The target is the type I-E CRISPR-associated protein Cas6/Cse3/CasE from Ignavibacteriota: MLHLSLITLPRESLKWRFLKPYELHQILWKGFGNLERGEQKKRFLYRHNELNDVHSVLVQSVTEPDWSFLANEADGSIVQMKSFNPLAISGEKPLRFMLRANPVVTRKYPDGTKRRIAVGSDRKRLQKILNVESLSDLPSRELMLMNWLQKCGEKKGFAIASASNGSREQMLCEVGPNRDIILRKHDQKSTKDRITITSVDFTGMLKVTDVQKFATAMQAGIGRARSFGCGLLSVAIG

The starting binder is a nanobody: QVQLQESGGGLVQAGGSLRLSCAASGNTFSDEIMGWYRQAPGKEREFVAAISSYGFTSYADSVKGRFTISRDNAKNTVYLQMNSLKPEDTAVYYCASLSSGYWGQGTQVTVSS

Predicted structure:
């Protein structure tokens, strides 16, 4: 069983108005409050959206959280909870999905260099290496990112759904822009001590190809930076 | 390193067909976006087609409906089926590993009128 919590925090509240990513992660750990830190590895995944009036935080966990410290009516915070069995997810029909991921790979280039890069961020480098005149002569950033997600799915029991129009196939996936998540470590005094995490939102339709692998992957998360709000794969059955 | 070797080029009459192959060596083929490019004499190298690691494709407008890119990951090979060839398709055709930036040596295609 996995637990889903939708936490809604009013942005107009002085308590939540300037909520920073590091503070949010620390607050979410309190929902698992009596567990030792080593026991909390991969205990929850989350996705944070700043909307006009609220912080919307979706949390998925293997342990049932206690959000009573947030659900205090004094600040207007709302917590909604449910649970589901990821092994009960049918592979019969495509599902709507949402994923915020940190899509980082290690690339080895013909000039001998190795770099860790967010997929698609190296298109200008590839243009230079391949000596092509226009970036439009390369695969789009979106195609490179969809390819990365499909490769993840091969190992994790899912595939992005496609639609056929005659002999052509189209992947049913939209790829959002790069977004930076900026974190500061405790007691840091300069900008060189900032951690910048690039995230990408994927939305679309997927098919479950292996229920056991998919359930494991949903629990573990997709891609890196899970403790910074990446890796939560959400699906809609209905 | 990745090595790419094209084959299957040659001389063909307009309206004819050719099938190009690109054999890849190295461990990364099954993860790569693969592509075909071409370069006519005195012209810049231009995009022809690409295929993702899982088989979805894109094509230049000039070849849509006539060319088909495909791949066989078990054989580490990408193909370009070229139908209804025109003299304007005359070029050296290059295979590329588009995720990592490697070129093949090229294979000549000549379409006579």
């Amino acid at each position: 069983m996995l637990h889903l919590s939708l936490i809604t925090l009013p942005r107009e509240s002085l308590k939540w108005r300037f909520l920073k990513p590091y503070e949010l992660h620390q607050i979410l750990w309190k929902g698992f409050g009596n567990l030792e830190r080593g026991e909390q590895k991969k205990r929850f995944l989350y996705r944070h959206n700043e909307l006009n009036d609220v912080h919307s935080v979706l949390v998925q966990s293997v342990t049932e959280p206690d959000w009573s410290f947030l659900a205090n009516e004094a600040d207007g915070s709302i917590v909604q909870m449910k649970s589901f069995n990821p092994l009960a997810i049918s592979g019969e029909k495509p599902l709507r999905f949402m994923l915020r991921a940190n899509p980082v790979v290690t690339r080895k280039y013909p000039d001998g260099t190795k770099r860790r890069i967010a997929v698609g961020s190296d298109r200008k480098r590839l243009q230079k290496i391949l000596n092509v005149e226009s970036l439009s002569d390369l695969p789009s950033r979106e195609l490179m990112l969809m390819n990365w997600l499909q490769k993840c799915g091969e190992k994790k029991g899912f595939a992005i759904a496609s639609a056929s129009n005659g002999s052509r196939e189209q992947m049913l996936c939209e790829v959002g822009p790069n977004r930076d998540i900026i974190l500061r470590k405790h007691d840091q005094k300069s900008t060189k001590d900032r951690i910048t995490i690039t995230s990408v939102d994927f939305t679309g339709m997927l098919k479950v190809t292996d229920v056991q692998k998919f359930a494991t992957a949903m629990q573990a998360g997709i891609g890196r930076a899970r403790s910074f709000g990446c890796g939560l794969l959400s699906v809609a059955i209905g | 390193q990745v090595q790419l070797q094209e084959s299957g080029g040659g001389l063909v009459q307009a309206g004819g067909s050719l099938r190009l192959s690109c054999a890849a060596s190295g461990n990364t083929f099954s993860d790569e976006i693969m592509g075909w490019y071409r370069q006519a004499p005195g012209k810049e190298r231009e995009f022809v087609a690409a295929i993702s690691s899982y088989g979805f494709t894109s094509y230049a407008d000039s070849v849509k409906g006539r060319f088909t890119i495909s791949r066989d990951n078990a054989k580490n090979t990408v193909y370009l089926q070229m139908n209804s060839l025109k003299p304007e398709d005359t070029a050296v055709y290059y295979c590329a590993s588009l995720s990592s930036g490697y070129w093949g040596q090229g294979t000549q295609v000549t379409v006579s009128s």

The site includes helical target residues from L126 to L130 and from L143 to E154, the loop between them, and nearby R107, P110, I160 and M171. Numbering runs sequentially along each chain, without an antibody scheme. All structures and binding effects here are computed, not measured.

Mutated residues are the binder's, and the partners they touch are the target's. Each candidate is compared with the parent sequence, the best design so far, and replaces it only by improving on it.

## Y54G and S100H

Y54 in CDR2 packs on target Q150, while S100 in CDR3 grazes K108, Y109, P110 and L126. What do Y54G and S100H do together? They are predicted to destabilize the complex. G54 makes a backbone hydrogen bond to N147, but the Q150 packing goes, and binder Y102 leaves target P110. Either mutation could be responsible.

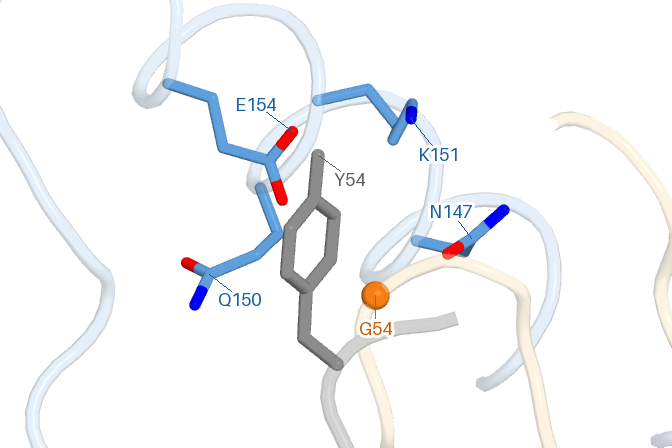
Y54G beside N147, Q150, K151 and E154, with the old side chain in gray, the new in orange and target residues in blue. Each close-up shows one of several predicted models, with close polar atoms joined by dashes; only those that persist from model to model count as bonds in the text.

## S99N

S99 in CDR3 hydrogen-bonds to target R107 through its backbone. How does S99N fare? It is expected to enhance affinity and joins the parent sequence. N99 makes the same bond, so the contacts leave the gain unexplained.

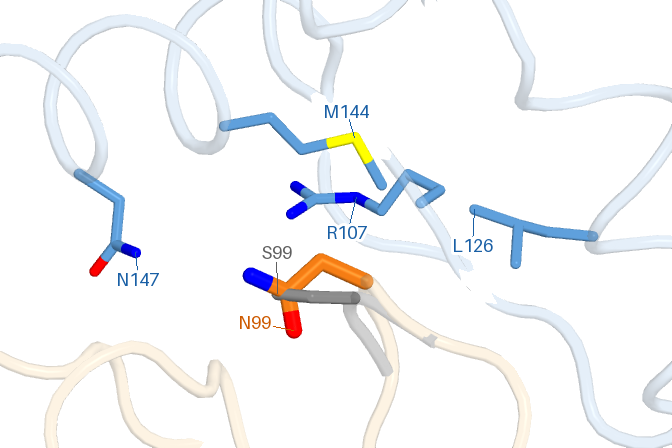
S99N with target R107, L126, M144 and N147.

## G101T

G101 in CDR3 lightly brushes target P110, L126, I129 and L130. Is there room for G101T? The mutation is predicted to destabilize the complex severely, and no reliable pose emerges. A branched side chain may crowd this spot, or the loop may need glycine's flexibility.

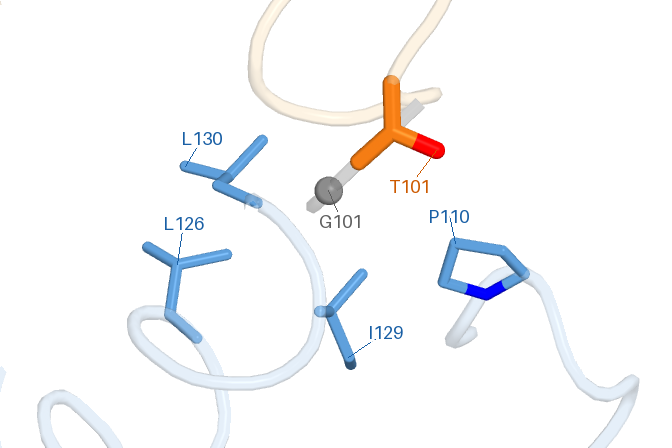
G101T with target P110, L126, I129 and L130.

## Y54L

Y54 now lies against target N147, Q150 and M171. Can leucine stand in, as Y54L? Affinity is expected to fall sharply, with no dependable placement of the binder. Leucine offers no polar group, which may matter beside two amides.

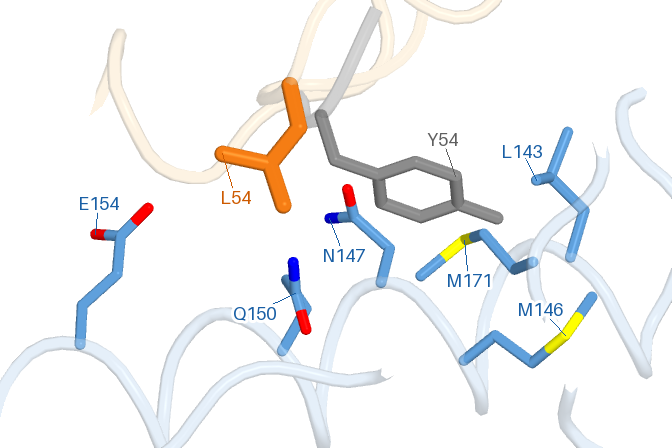
Y54L with target N147, Q150, E154 and M171.

## S52R and G101R

S52 in CDR2 just reaches target L143 and N147, and G101 sits near L126 and L130. What follows from S52R with G101R? A large destabilization is predicted, leaving the pose uncertain. Both positions may be too tight for arginine, though their effects cannot be separated.

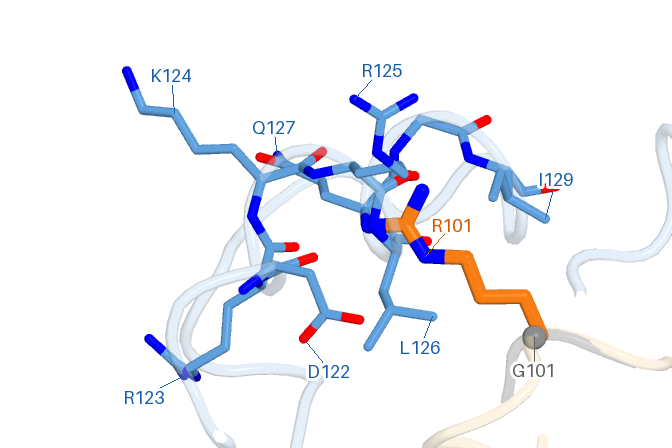
G101R, laid onto the parent's pose, beside target residues D122 to I129.

## F56L

F56 in CDR2 rests on target E169, Q170 and M171. Does F56L change anything? Expected affinity stays about level, so F56 remains. L56 only skims L143 and E169, while the backbone of binder S30 gains a hydrogen bond to target K151. In this pose, the ring seems dispensable.

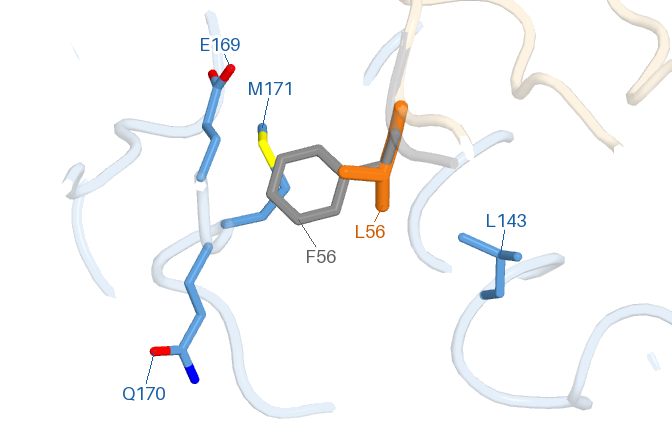
F56L with target L143, E169, Q170 and M171.

## I33V

I33 in CDR1 packs on target P139, L143, M144 and N147. How much does one carbon matter in I33V? The mutation is expected to reduce affinity greatly. V33 holds only P139, and binder D31 loses its backbone bond to target N147. This largely nonpolar patch probably needs more reach than valine has.

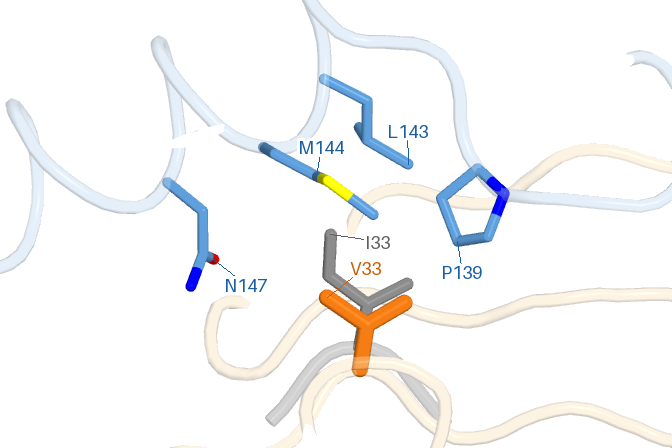
I33V with target P139, L143, M144 and N147.

## I33E and F56L

With I33 on that patch and F56 on target E169 to M171, what comes of I33E plus F56L? The pair is predicted to destabilize the complex heavily, and no trustworthy pose appears. Since F56L alone is neutral, I33E is the likely cause, placing a charge against proline, leucine and methionine.

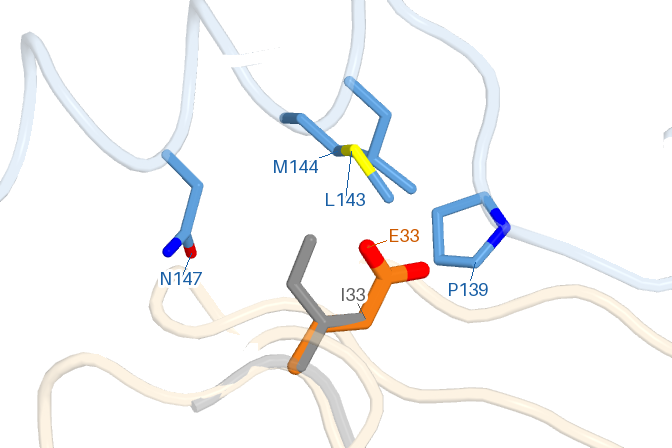
I33E, laid onto the parent's pose, with target P139, L143, M144 and N147.

## D31N

D31 in CDR1 packs on target K151, forms a salt bridge with it and bonds to N147 through its backbone. What happens when D31N removes the charge? Predicted stability hardly changes, and D31 stays. N31 has no lasting partner, but the binder shifts, bringing its F47, A50 and S52 to target D137, P139 and L143. These contacts may offset the loss.

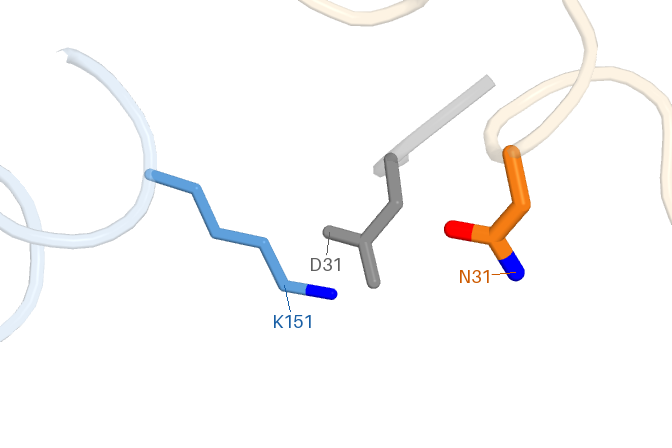
D31N with target K151.

## L98V

L98 in CDR3 packs on target P139. What does the shorter side chain of L98V bring? It is predicted to stabilize the complex and enters the parent sequence. V98 touches both L130 and P139. The binder shifts, gaining the same F47, A50 and S52 contacts as with D31N, while its D31 lets go of target N147 and K151. Compact valine probably fits better between its two nonpolar partners.

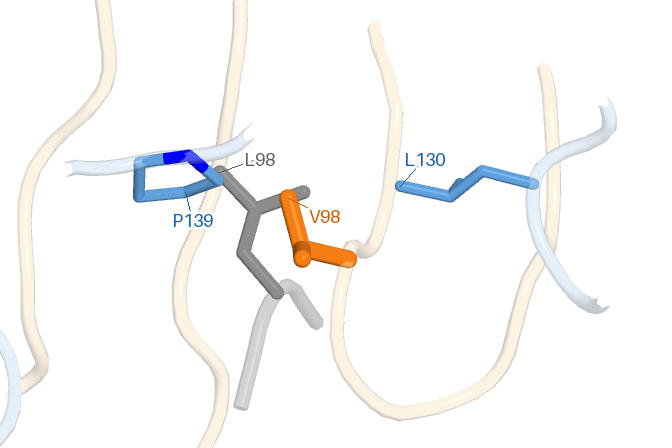
L98V with target L130 and P139.

## I33F and Y54S

I33 now covers target P139, L143 and M144. Y54 packs on N147, Q150, K151 and E154, hydrogen-bonding to E154 and, by its backbone, to N147. Where do I33F and Y54S lead? Affinity is expected to be much the same, and neither is kept. F33 retains the patch and adds N147, while S54 hydrogen-bonds to N147 and E154. Each seems to preserve the essential chemistry, although a gain could be masking a loss.

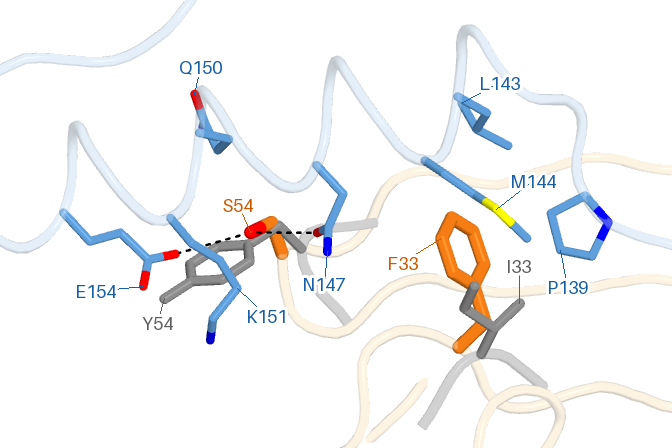
I33F and Y54S with target P139, L143, M144, N147, Q150 and E154.

## S52V

S52 now packs on target L143 and N147 and hydrogen-bonds to N147. Does the interface accept S52V? A steep reduction in affinity is expected. V52 keeps only L143, and the pose moves, pulling binder I33 off target L143 and binder A50 off P139. Serine's hydroxyl and small size both plausibly matter.

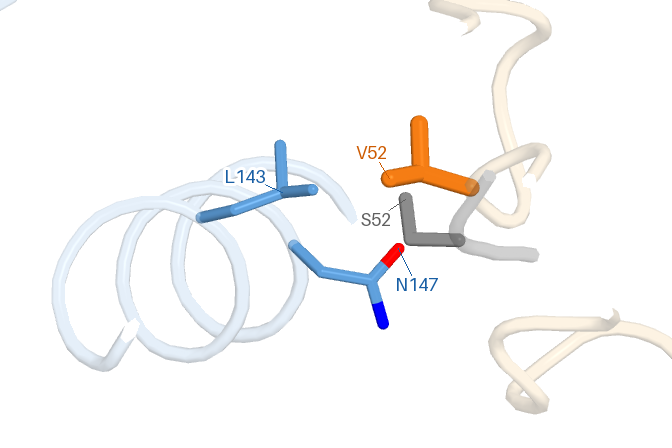
S52V with target L143 and N147.

## F56Y and V98R

In the current pose, F56 nestles among target L143, M146, N147, Q150, I160 and M171, while V98 touches L130 and P139. What about F56Y with V98R? This candidate is predicted to destabilize the complex strongly and yields no credible pose. Both mutations add polarity to mostly nonpolar surroundings, so either could be at fault.

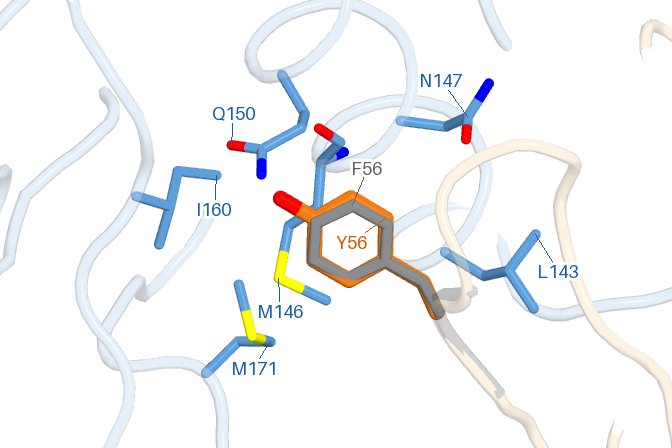
F56Y, laid onto the parent's pose, with target L143, M146, I160 and M171.

## S53E and S58D

In CDR2, S53 hydrogen-bonds to target N147, and S58 to the backbone of S140. How do two acids, S53E and S58D, perform? They are expected to enhance affinity, and both pass into the parent sequence. E53 bonds to N147 through its backbone and forms a salt bridge with K151, as binder D31 does once again. D58 keeps the backbone bond, adds another to S140 and packs on S140 and L143. Charge pairing and extra hydrogen bonding may both contribute.

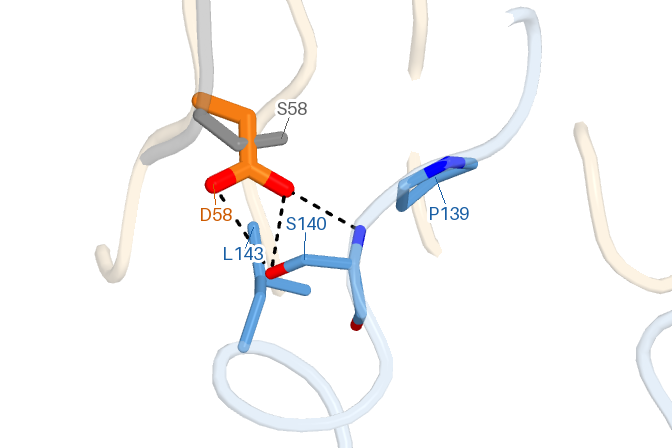
S58D with target P139, S140 and L143.

## Y54N and N99R

Y54 still spans target N147, Q150, K151 and E154, while N99 now merely grazes R107, P110 and L126. What is the effect of Y54N with N99R? Predicted stability is essentially unchanged, so the parent sequence stands. N54 hydrogen-bonds to N147 and E154, much as serine does. R99 packs on R107, where repulsion between like charges may cancel any benefit.

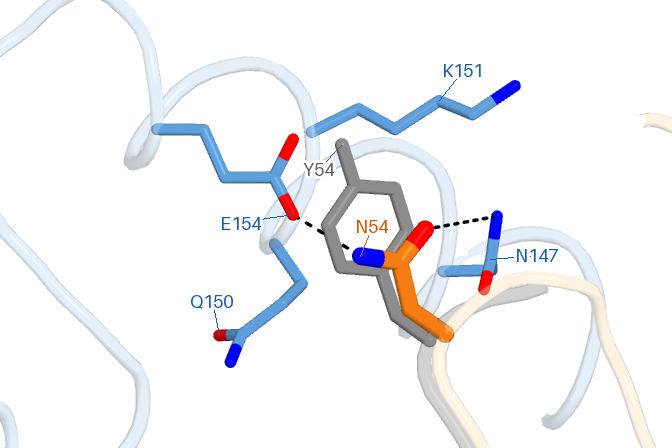
Y54N with target N147, Q150, K151 and E154.

## A50L

A50 in CDR2 packs on target P139. What does the added bulk of A50L do? It is predicted to destabilize the complex markedly. L50 still touches P139, but the binder shifts: its F47 loses a backbone bond to target D137, and its S52 loses L143 and N147. Leucine probably props the surfaces apart.

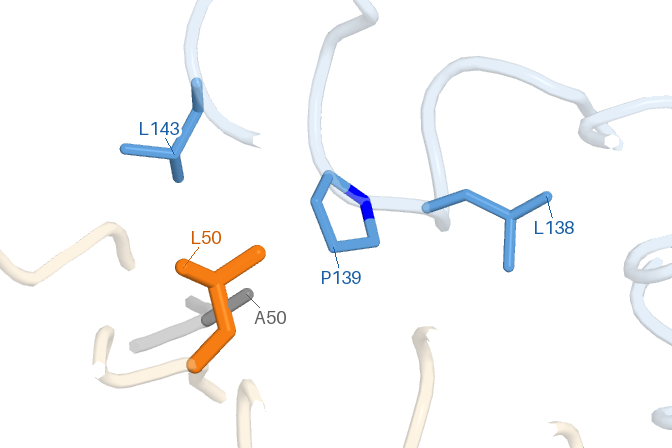
A50L with target L138, P139 and L143.

## S52I and Y54A

S52 and Y54 both touch target N147, with S52 also on L143 and Y54 reaching Q150, K151 and E154. How do S52I and Y54A fare together? They are expected to reduce affinity drastically. I52 packs on L143 and N147, and A54 only on Q150. Neither forms a hydrogen bond, a likely cost that echoes the separate results for S52V and Y54L.

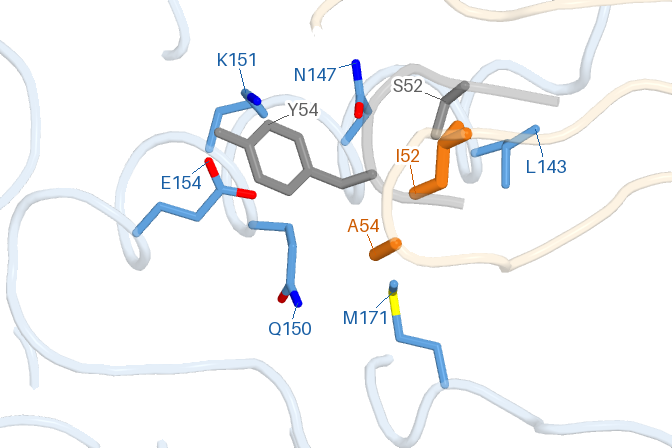
S52I and Y54A with target L143, N147, Q150, K151 and E154.

## What the predictions favor

The best design carries S53E, S58D, L98V and S99N. It has a confidently modelled interface and is predicted to stabilize the complex far more than the starting nanobody: QVQLQESGGGLVQAGGSLRLSCAASGNTFSDEIMGWYRQAPGKEREFVAAISEYGFTDYADSVKGRFTISRDNAKNTVYLQMNSLKPEDTAVYYCASVNSGYWGQGTQVTVSS

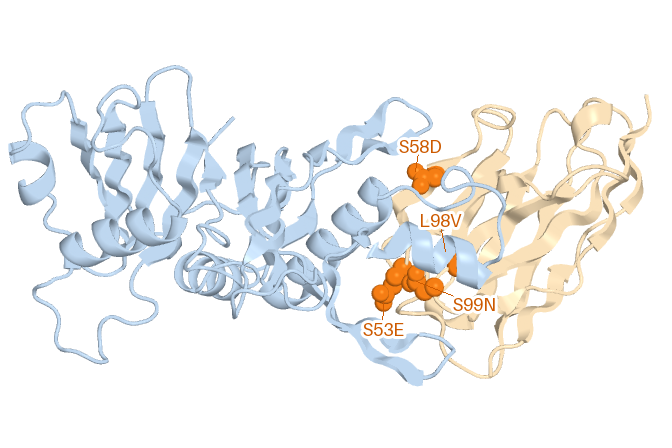
The final complex, with the target pale blue, the binder pale orange and the changed side chains as orange spheres.

Against the nonpolar surface of target L130, P139, L143 and M144, the predictions favor carefully sized hydrophobic residues: isoleucine or perhaps phenylalanine at binder position 33, alanine at 50 and valine at 98. Binder F56 covers the neighboring M146, I160 and M171. In the framework, Y37, F47 and W103 hold target L130, V132 and D137, though no candidate tests them.

Around target N147 and E154, they favor hydrogen bonding, from serine at binder position 52 and tyrosine at 54, where serine and asparagine also pass in paired mutations. Acids at 53 and 58, tested only together, suit target K151 and S140. Asparagine is preferred to serine at 99, for no evident reason.

The predictions argue against shortening or charging position 33, enlarging 50, replacing G101, or putting purely nonpolar side chains at 52 or 54.